Mutating a minibinder against the beta subunit of a nitrile hydratase

The starting design is an 81-residue minibinder that lays its first strand alongside a strand of its target, the beta subunit of high-molecular weight cobalt-containing nitrile hydratase from Pseudomonadota. All structures and binding changes here are computed, not measured.

Target: MSYSGLANPKPKFRLDEEIIISKRGSQGHCRTPAYIRGKAGRIERYCGNFRNPEQLAENIKDADIIPLYRCVFNQHDIWNNYNGPKTDTLEIEIYEHWIERS

Starting binder: MKPEEAVEKMERLKKEFKEKGYPGVQLIIIKRGGKIVLVIARVKHNGKLYLIVLAPAKSDEPTVIEVEDLEKRYQELIASQ

Predicted structure:
């Protein structure tokens, strides 16, 4: 899917949709932490459309506009041997191109 | 600053930079039993990774932590709550 030239791309995912974070490798400019890659979660909210900050950091003047989501995960599903309460969650902002349908 | 106010402030800041990109930060919210217990901004700047603890905070200056092992540091922050 291409974001090139789109001023207001339509969000691909809906509230509460179950998703998986892509496992693709980081090139040092990725906004997706390694610990969340490959993990299952769900859409907590759609945050809006924003210019890709990794492209802006590379001085790309017409950076892609990409949907941003807050995704929610159970802490026990993220970490091996998590010792906190089972009700613990992590919510984190992830750009759409890192999100896959589960 | 209260956790909910920190989240609201970051959401407002995000809207201000909509056309220019989110301001180089990534919001992370930790909840326990539905309540926000930790609000962190993850920032990558000049090839280095930082965690900025936005809430809970005892001053107007956020705590900035340069991290080499994000998983370990993150778990330490959660455990301290």
């Amino acid at each position: 899917m291409s974001y090139s030239g789109l001023a207001n791309p339509k969000p691909k995912f809906r509230l509460d949709e179950e998703i998986i974070i892509s496992k693709r490798g980081s090139q040092g400019h990725c906004r997706t932490p390694a610990y969340i890659r490959g993990k299952a979660g769900r859409i907590e909210r759609y945050c809006g459309n924003f210019r890709n900050p990794e492209q802006l950091a590379e001085n790309i003047k017409d950076a892609d506009i990409i949907p941003l989501y807050r995704c929610v995960f159970n802490q026990h599903d993220i970490w091996n041997n998590y010792n906190g309460p089972k009700t613990d969650t992590l919510e984190i902002e992830i750009y759409e191109h890192w999100i896959e349908r589960s | 600053m209260k956790p909910e106010e920190a989240v609201e402030k970051m959401e407002r800041l995000k809207k201000e930079f909509k056309e220019k990109g989110y301001p180089g930060v990534q919001l992370i919210i930790i909840k326990r039993g539905g309540k926000i217990v930790l609000v962190i901004a993850r920032v990558k700047h000049n090839g280095k990774l930082y965690l900025i603890v936005l809430a809970p905070a005892k001053s107007d200056e956020p705590t900035v932590i340069e991290v080499e092992d994000l998983e370990k540091r993150y778990q330490e922050l959660i455990a301290s709550q």

Binder Leu27, Ile29 and Lys31 pair backbone to backbone with target Glu93, Glu91 and Thr89. The binder's first helix adds salt bridges, its second strand meets target Pro33, and its second helix covers target Tyr35 and Trp79. Each step mutates the template, meaning the best design so far.

1. I30P + K44R + E71Q. Binder Ile30 rests on target Leu90, Lys44 grazes target Gly28 and Arg31, and Glu71 meets target Trp79. The predicted effect on affinity is detrimental. Pro30 keeps its contact and Gln71 adds target Tyr35, but Arg44 sits near the target's Arg31. Charge repulsion or proline in the pairing strand could be responsible.

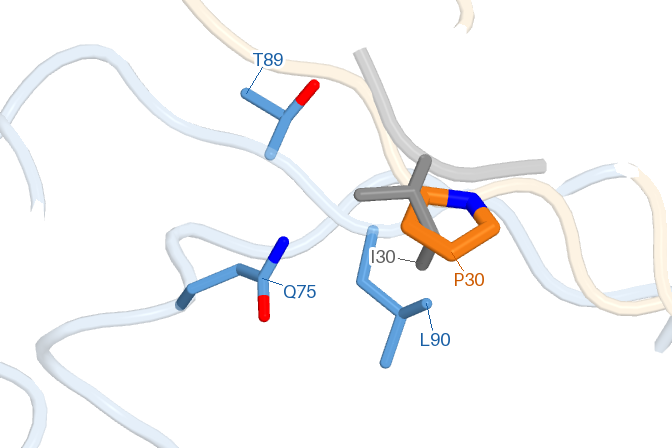
I30P beside target Gln75, Thr89 and Leu90, with the old side chain gray, the new one orange and target residues blue. The close-ups each come from a single predicted structure, whose polar contacts are dashed; some don't hold up in repeat predictions, and the text doesn't count them.

2. K44I. The second-strand lysine only brushes target Gly28 and Arg31. Computed against the template, binding is flat. Isoleucine settles against target His29 and Cys30, apparently without net benefit, so the start remains the template.

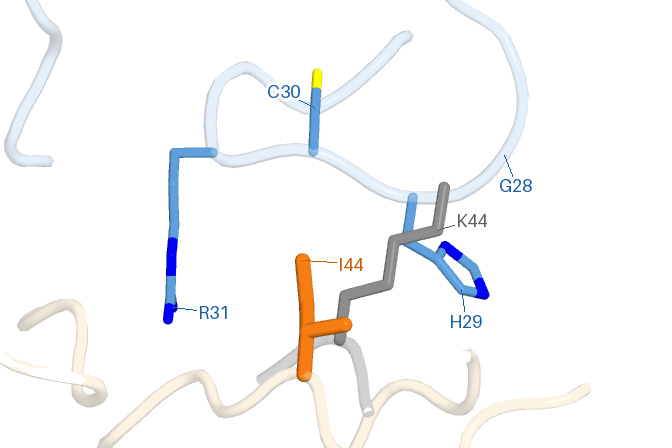
K44I with target Gly28, His29, Cys30 and Arg31.

3. L70E. This second-helix leucine lies against target Tyr35. Predicted engagement improves, and the mutation is kept. Glutamate holds the same contact, so the contacts leave the gain unexplained. Binder Lys44 now sits near the like charge of target Arg31.

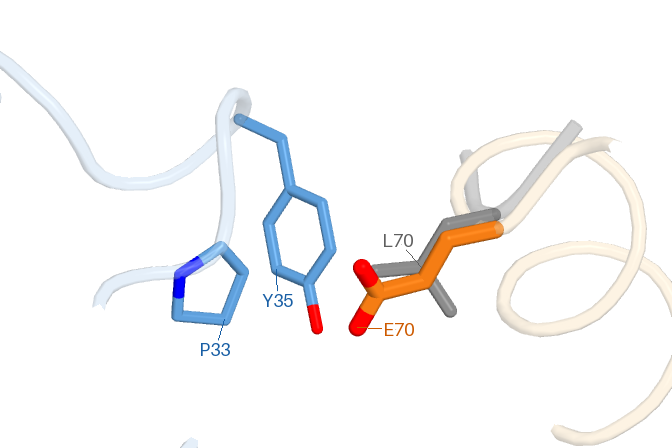
L70E with target Pro33 and Tyr35.

4. K44P. The lysine now hydrogen-bonds to the target's Cys30 backbone and leans on its Arg31. The modelled outcome is an improvement, giving a new template. Proline touches target His29, and removing the repulsion that appeared in step 3 may outweigh the lost hydrogen bond.

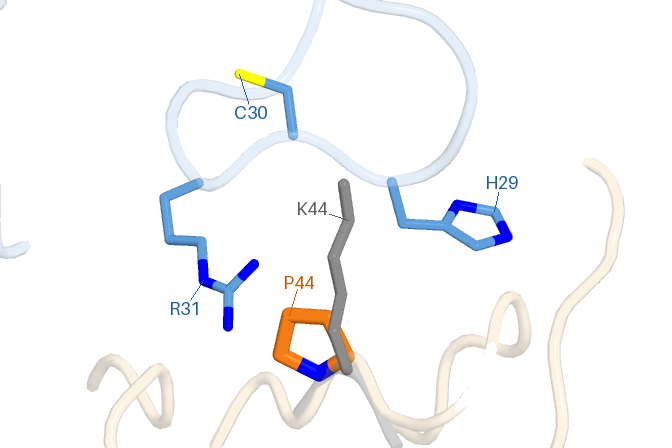
K44P with target His29, Cys30 and Arg31.

5. P44I. The proline sits against target His29. The expected effect on affinity is unfavorable, so proline stays. Isoleucine spreads across target His29, Cys30 and Arg31, while binder Ile28 loses target Leu90. The broader local contact may come at a cost to the fit elsewhere.

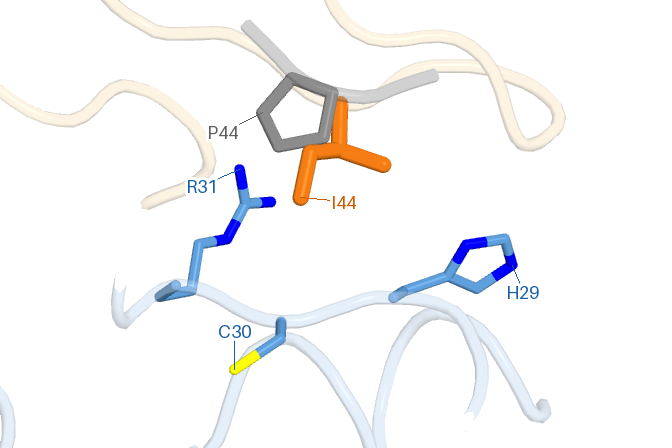
P44I with target His29, Cys30 and Arg31.

6. Q26D. This first-strand glutamine hydrogen-bonds to the backbones of target Arg31 and Glu93. Against the template, the computed result is strongly negative for binding. Aspartate gains a salt bridge to Arg31 but lies near acidic Glu93, and binder Leu27 loses its backbone pairing. A shorter side chain with no hydrogen-bond donor probably cannot bridge the two target segments.

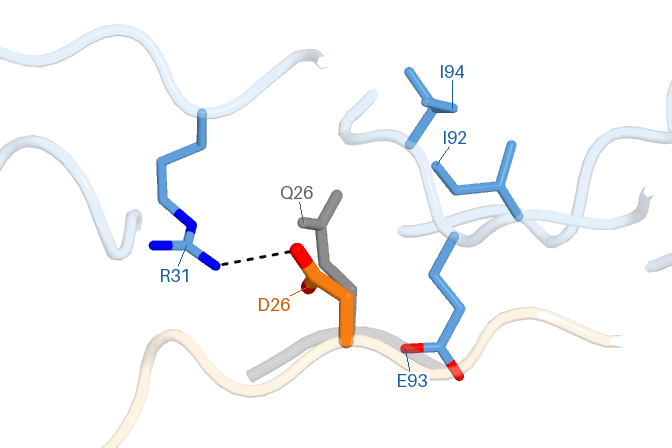
Q26D with target Arg31, Ile92, Glu93 and Ile94.

7. I78T. In the template, this second-helix isoleucine just reaches target Gln75. Predicted engagement is comparable, and the template stands. Threonine makes no lasting contact and binder Arg32 loses its salt bridge to target Asp88, suggesting that neither interaction matters much.

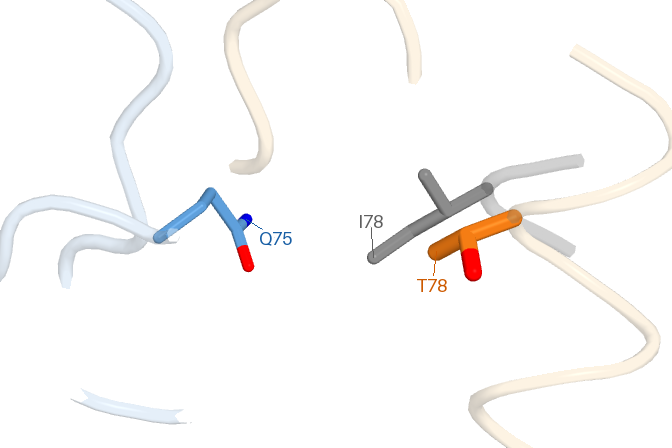
I78T with target Gln75.

8. K14R + P23A + E68D. Binder Lys14 forms a salt bridge with target Glu93, Pro23 touches target Pro53 and Leu56, and Glu68 skims target His29. The modelled outcome is no change, and none is kept. Arg14 preserves the bridge and Ala23 the Leu56 contact, while Asp68 has no stable partner. The interactions that matter probably survive.

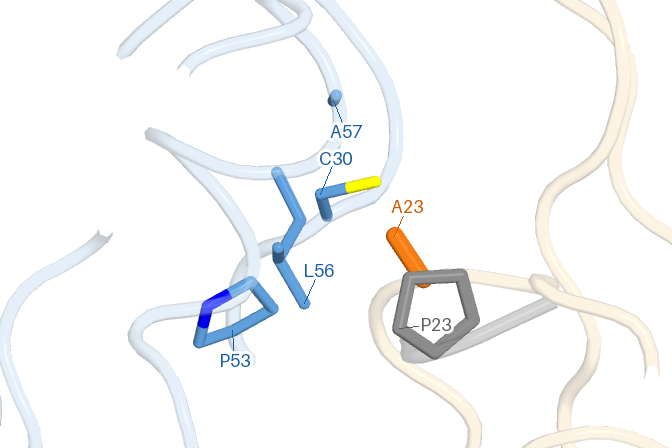
P23A with target Cys30, Pro53, Leu56 and Ala57.

9. G24Q + V25H + L27R. In the binder's loop, Gly24 grazes target Arg31 and Pro53, and Val25 grazes target Glu93, the pairing partner of Leu27. The predicted effect on affinity is severely detrimental. Gln24 and His25 make backbone hydrogen bonds to Arg31, but the Glu93 pairing disappears. Arg27 approaches target Arg70, which loses its salt bridge to binder Glu11, so repulsion is a plausible contributor.

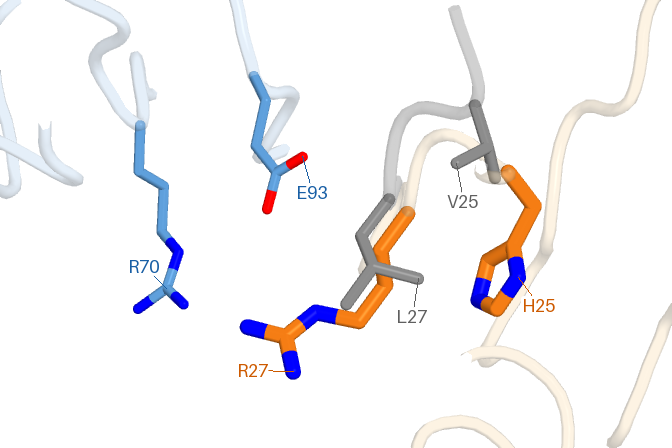
L27R and V25H with target Arg70 and Glu93.

10. Q75F. This second-helix glutamine rests on target Trp79. Computed binding is level with the template, which stays. Phenylalanine touches the same tryptophan, so an aromatic ring seems to add nothing here.

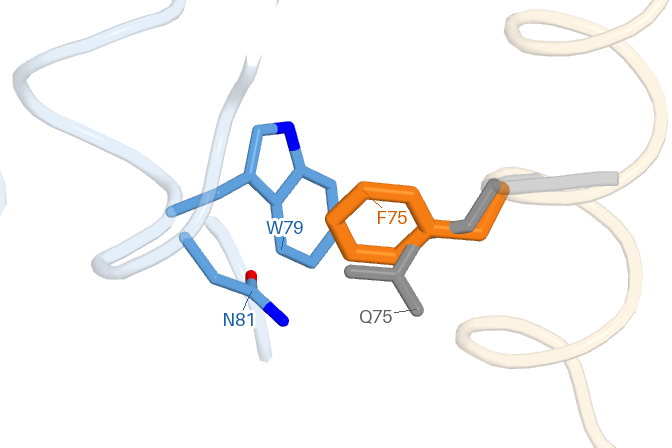
Q75F with target Trp79 and Asn81.

11. E70R. The glutamate now contacts target Pro33 and Tyr35. Predicted engagement is reduced. Arginine finds no stable partner, and binder Tyr74 loses target Leu90. The longer, positive side chain may shift how the second helix sits.

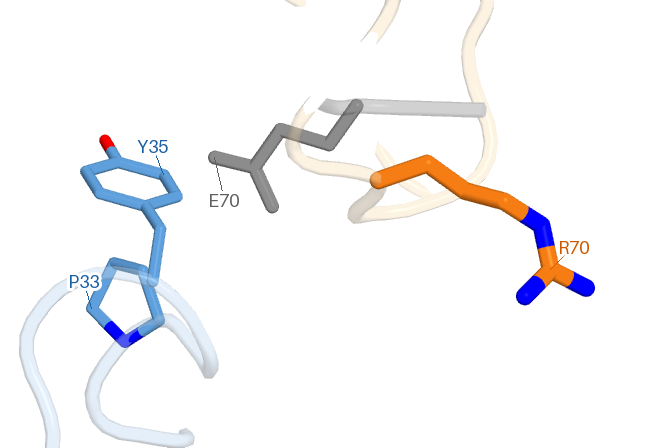
E70R with target Pro33 and Tyr35.

12. K18E + A41L + P44I. Binder Lys18, in the first helix, brushes target Tyr95. In the second strand, Ala41 has no lasting target contact and Pro44 touches target His29. The modelled outcome is an improvement, and all three carry forward. Ile44 covers target His29, Cys30 and Arg31, and the backbones of binder Pro23 and Gly24 hydrogen-bond to Arg31. Since P44I alone loses in step 5, Glu18, Leu41 or both probably help, though indirectly, as neither holds a target contact.

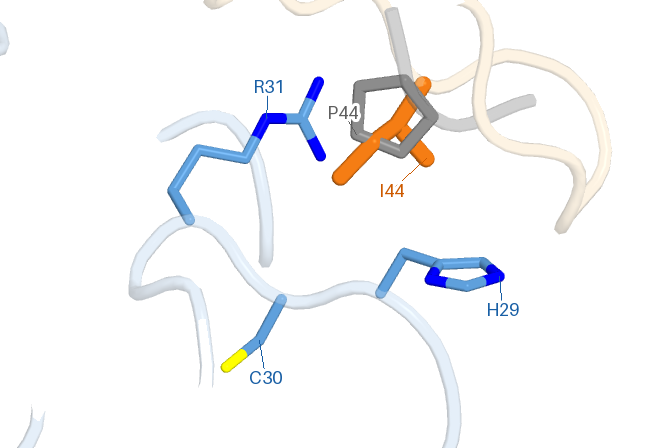
P44I with target His29, Cys30 and Arg31.

13. E70M. The glutamate still lies against target Pro33 and Tyr35. The expected effect on affinity is highly detrimental. Methionine hardly reaches Tyr35, and binder Ile44 loses target Cys30 and Arg31. With leucine and arginine also behind it, glutamate may help seat this side of the binder, although it makes no salt bridge to the target.

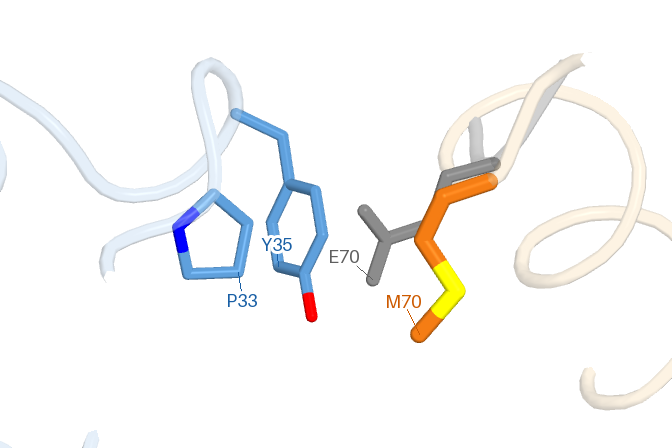
E70M with target Pro33 and Tyr35.

14. K31A. The lysine pairs with the backbone of target Thr89 and forms a salt bridge with target Glu91. Computed against the template, binding is flat, and lysine stays. Alanine loses the bridge, keeps the pairing and adds a backbone hydrogen bond to target Gln75. This position seems to work mainly through its backbone.

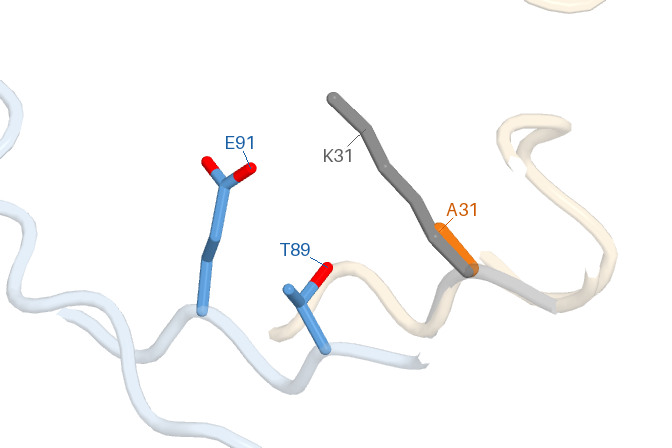
K31A with target Thr89 and Glu91.

15. G24Y + I28W + I30Y. The binder's Gly24 backbone bonds to target Arg31, while Ile28 and Ile30 touch target Ile92 and Leu90, respectively. Predicted engagement falls below the template's. Tyr24 reaches target His29, Arg31, Glu54 and Ala57, Trp28 adds target Pro33, Tyr35 and Leu90, and Tyr30 hydrogen-bonds to target Asp88. However, binder Pro23 and Gly33 lose backbone hydrogen bonds, so the rings may displace the loops flanking the strand.

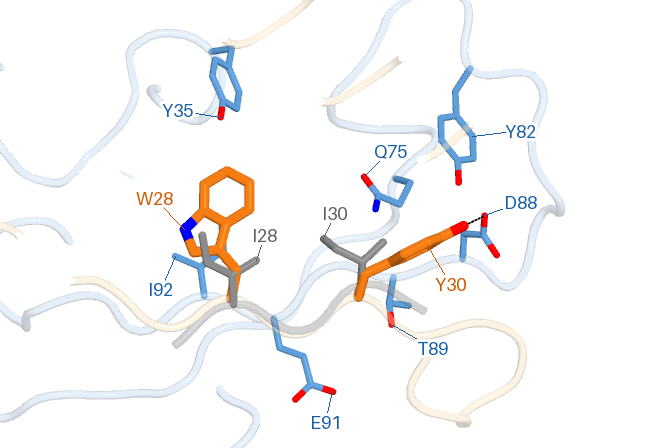
I28W and I30Y with target Tyr35, Gln75, Tyr82, Asp88, Thr89, Glu91 and Ile92.

16. R42L. This second-strand arginine hydrogen-bonds to the target's Cys30 backbone and lies against its Pro33. The modelled outcome is a large loss. Leucine touches target Arg31 instead, and binder Pro23 and Gly24 lose their bonds to that residue. Arginine's reach and hydrogen-bond donors probably anchor this target loop.

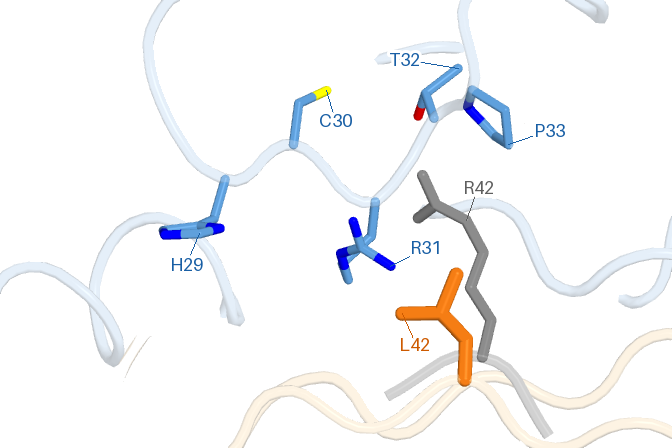
R42L with target His29, Cys30, Arg31, Thr32 and Pro33.

17. E71L. This second-helix glutamate leans on target Trp79. No effect on affinity is expected, and the template stands. Leucine keeps the contact, which apparently does not depend on charge.

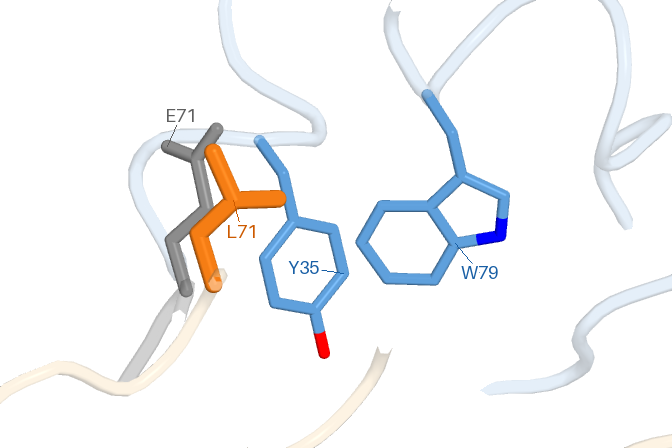
E71L with target Tyr35 and Trp79.

The best design comes from step 12. It carries K18E + A41L + K44I + L70E relative to the start and is predicted to bind far better, with a confidently modelled interface.

Final binder: MKPEEAVEKMERLKKEFEEKGYPGVQLIIIKRGGKIVLVILRVIHNGKLYLIVLAPAKSDEPTVIEVEDEEKRYQELIASQ

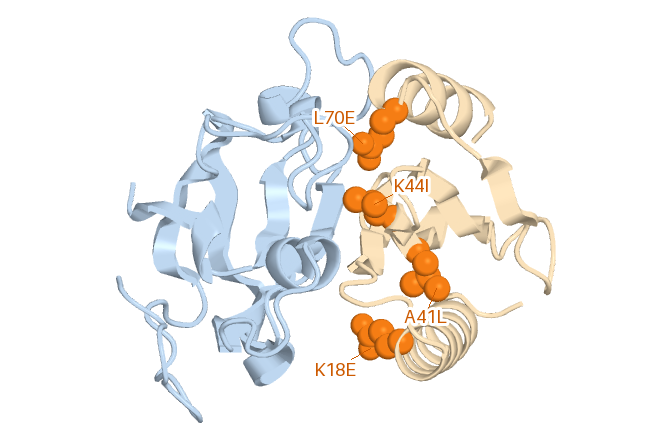
The final complex, with the target pale blue, the binder pale orange and side chains that differ from the start as orange spheres.

The predictions favor a binder strand that pairs through positions 27, 29 and 31 with target Glu93, Glu91 and Thr89, with isoleucine-sized side chains at 28 and 30 against target Ile92 and Leu90. They also favor side chains that reach and hydrogen-bond to the target backbone, namely binder Gln26 and Arg42, and glutamate at binder 70 beside target Pro33 and Tyr35. Binder 44 does best uncharged, as proline or, together with K18E + A41L, as isoleucine. Binder positions 31, 71, 75 and 78 tolerate the substitutions tried.

The binder changes to avoid are aspartate at 26, leucine at 42, and leucine, methionine or arginine at 70. Proline, arginine or bulky rings within binder positions 27 to 30 also look unfavorable, though these appear only alongside other mutations.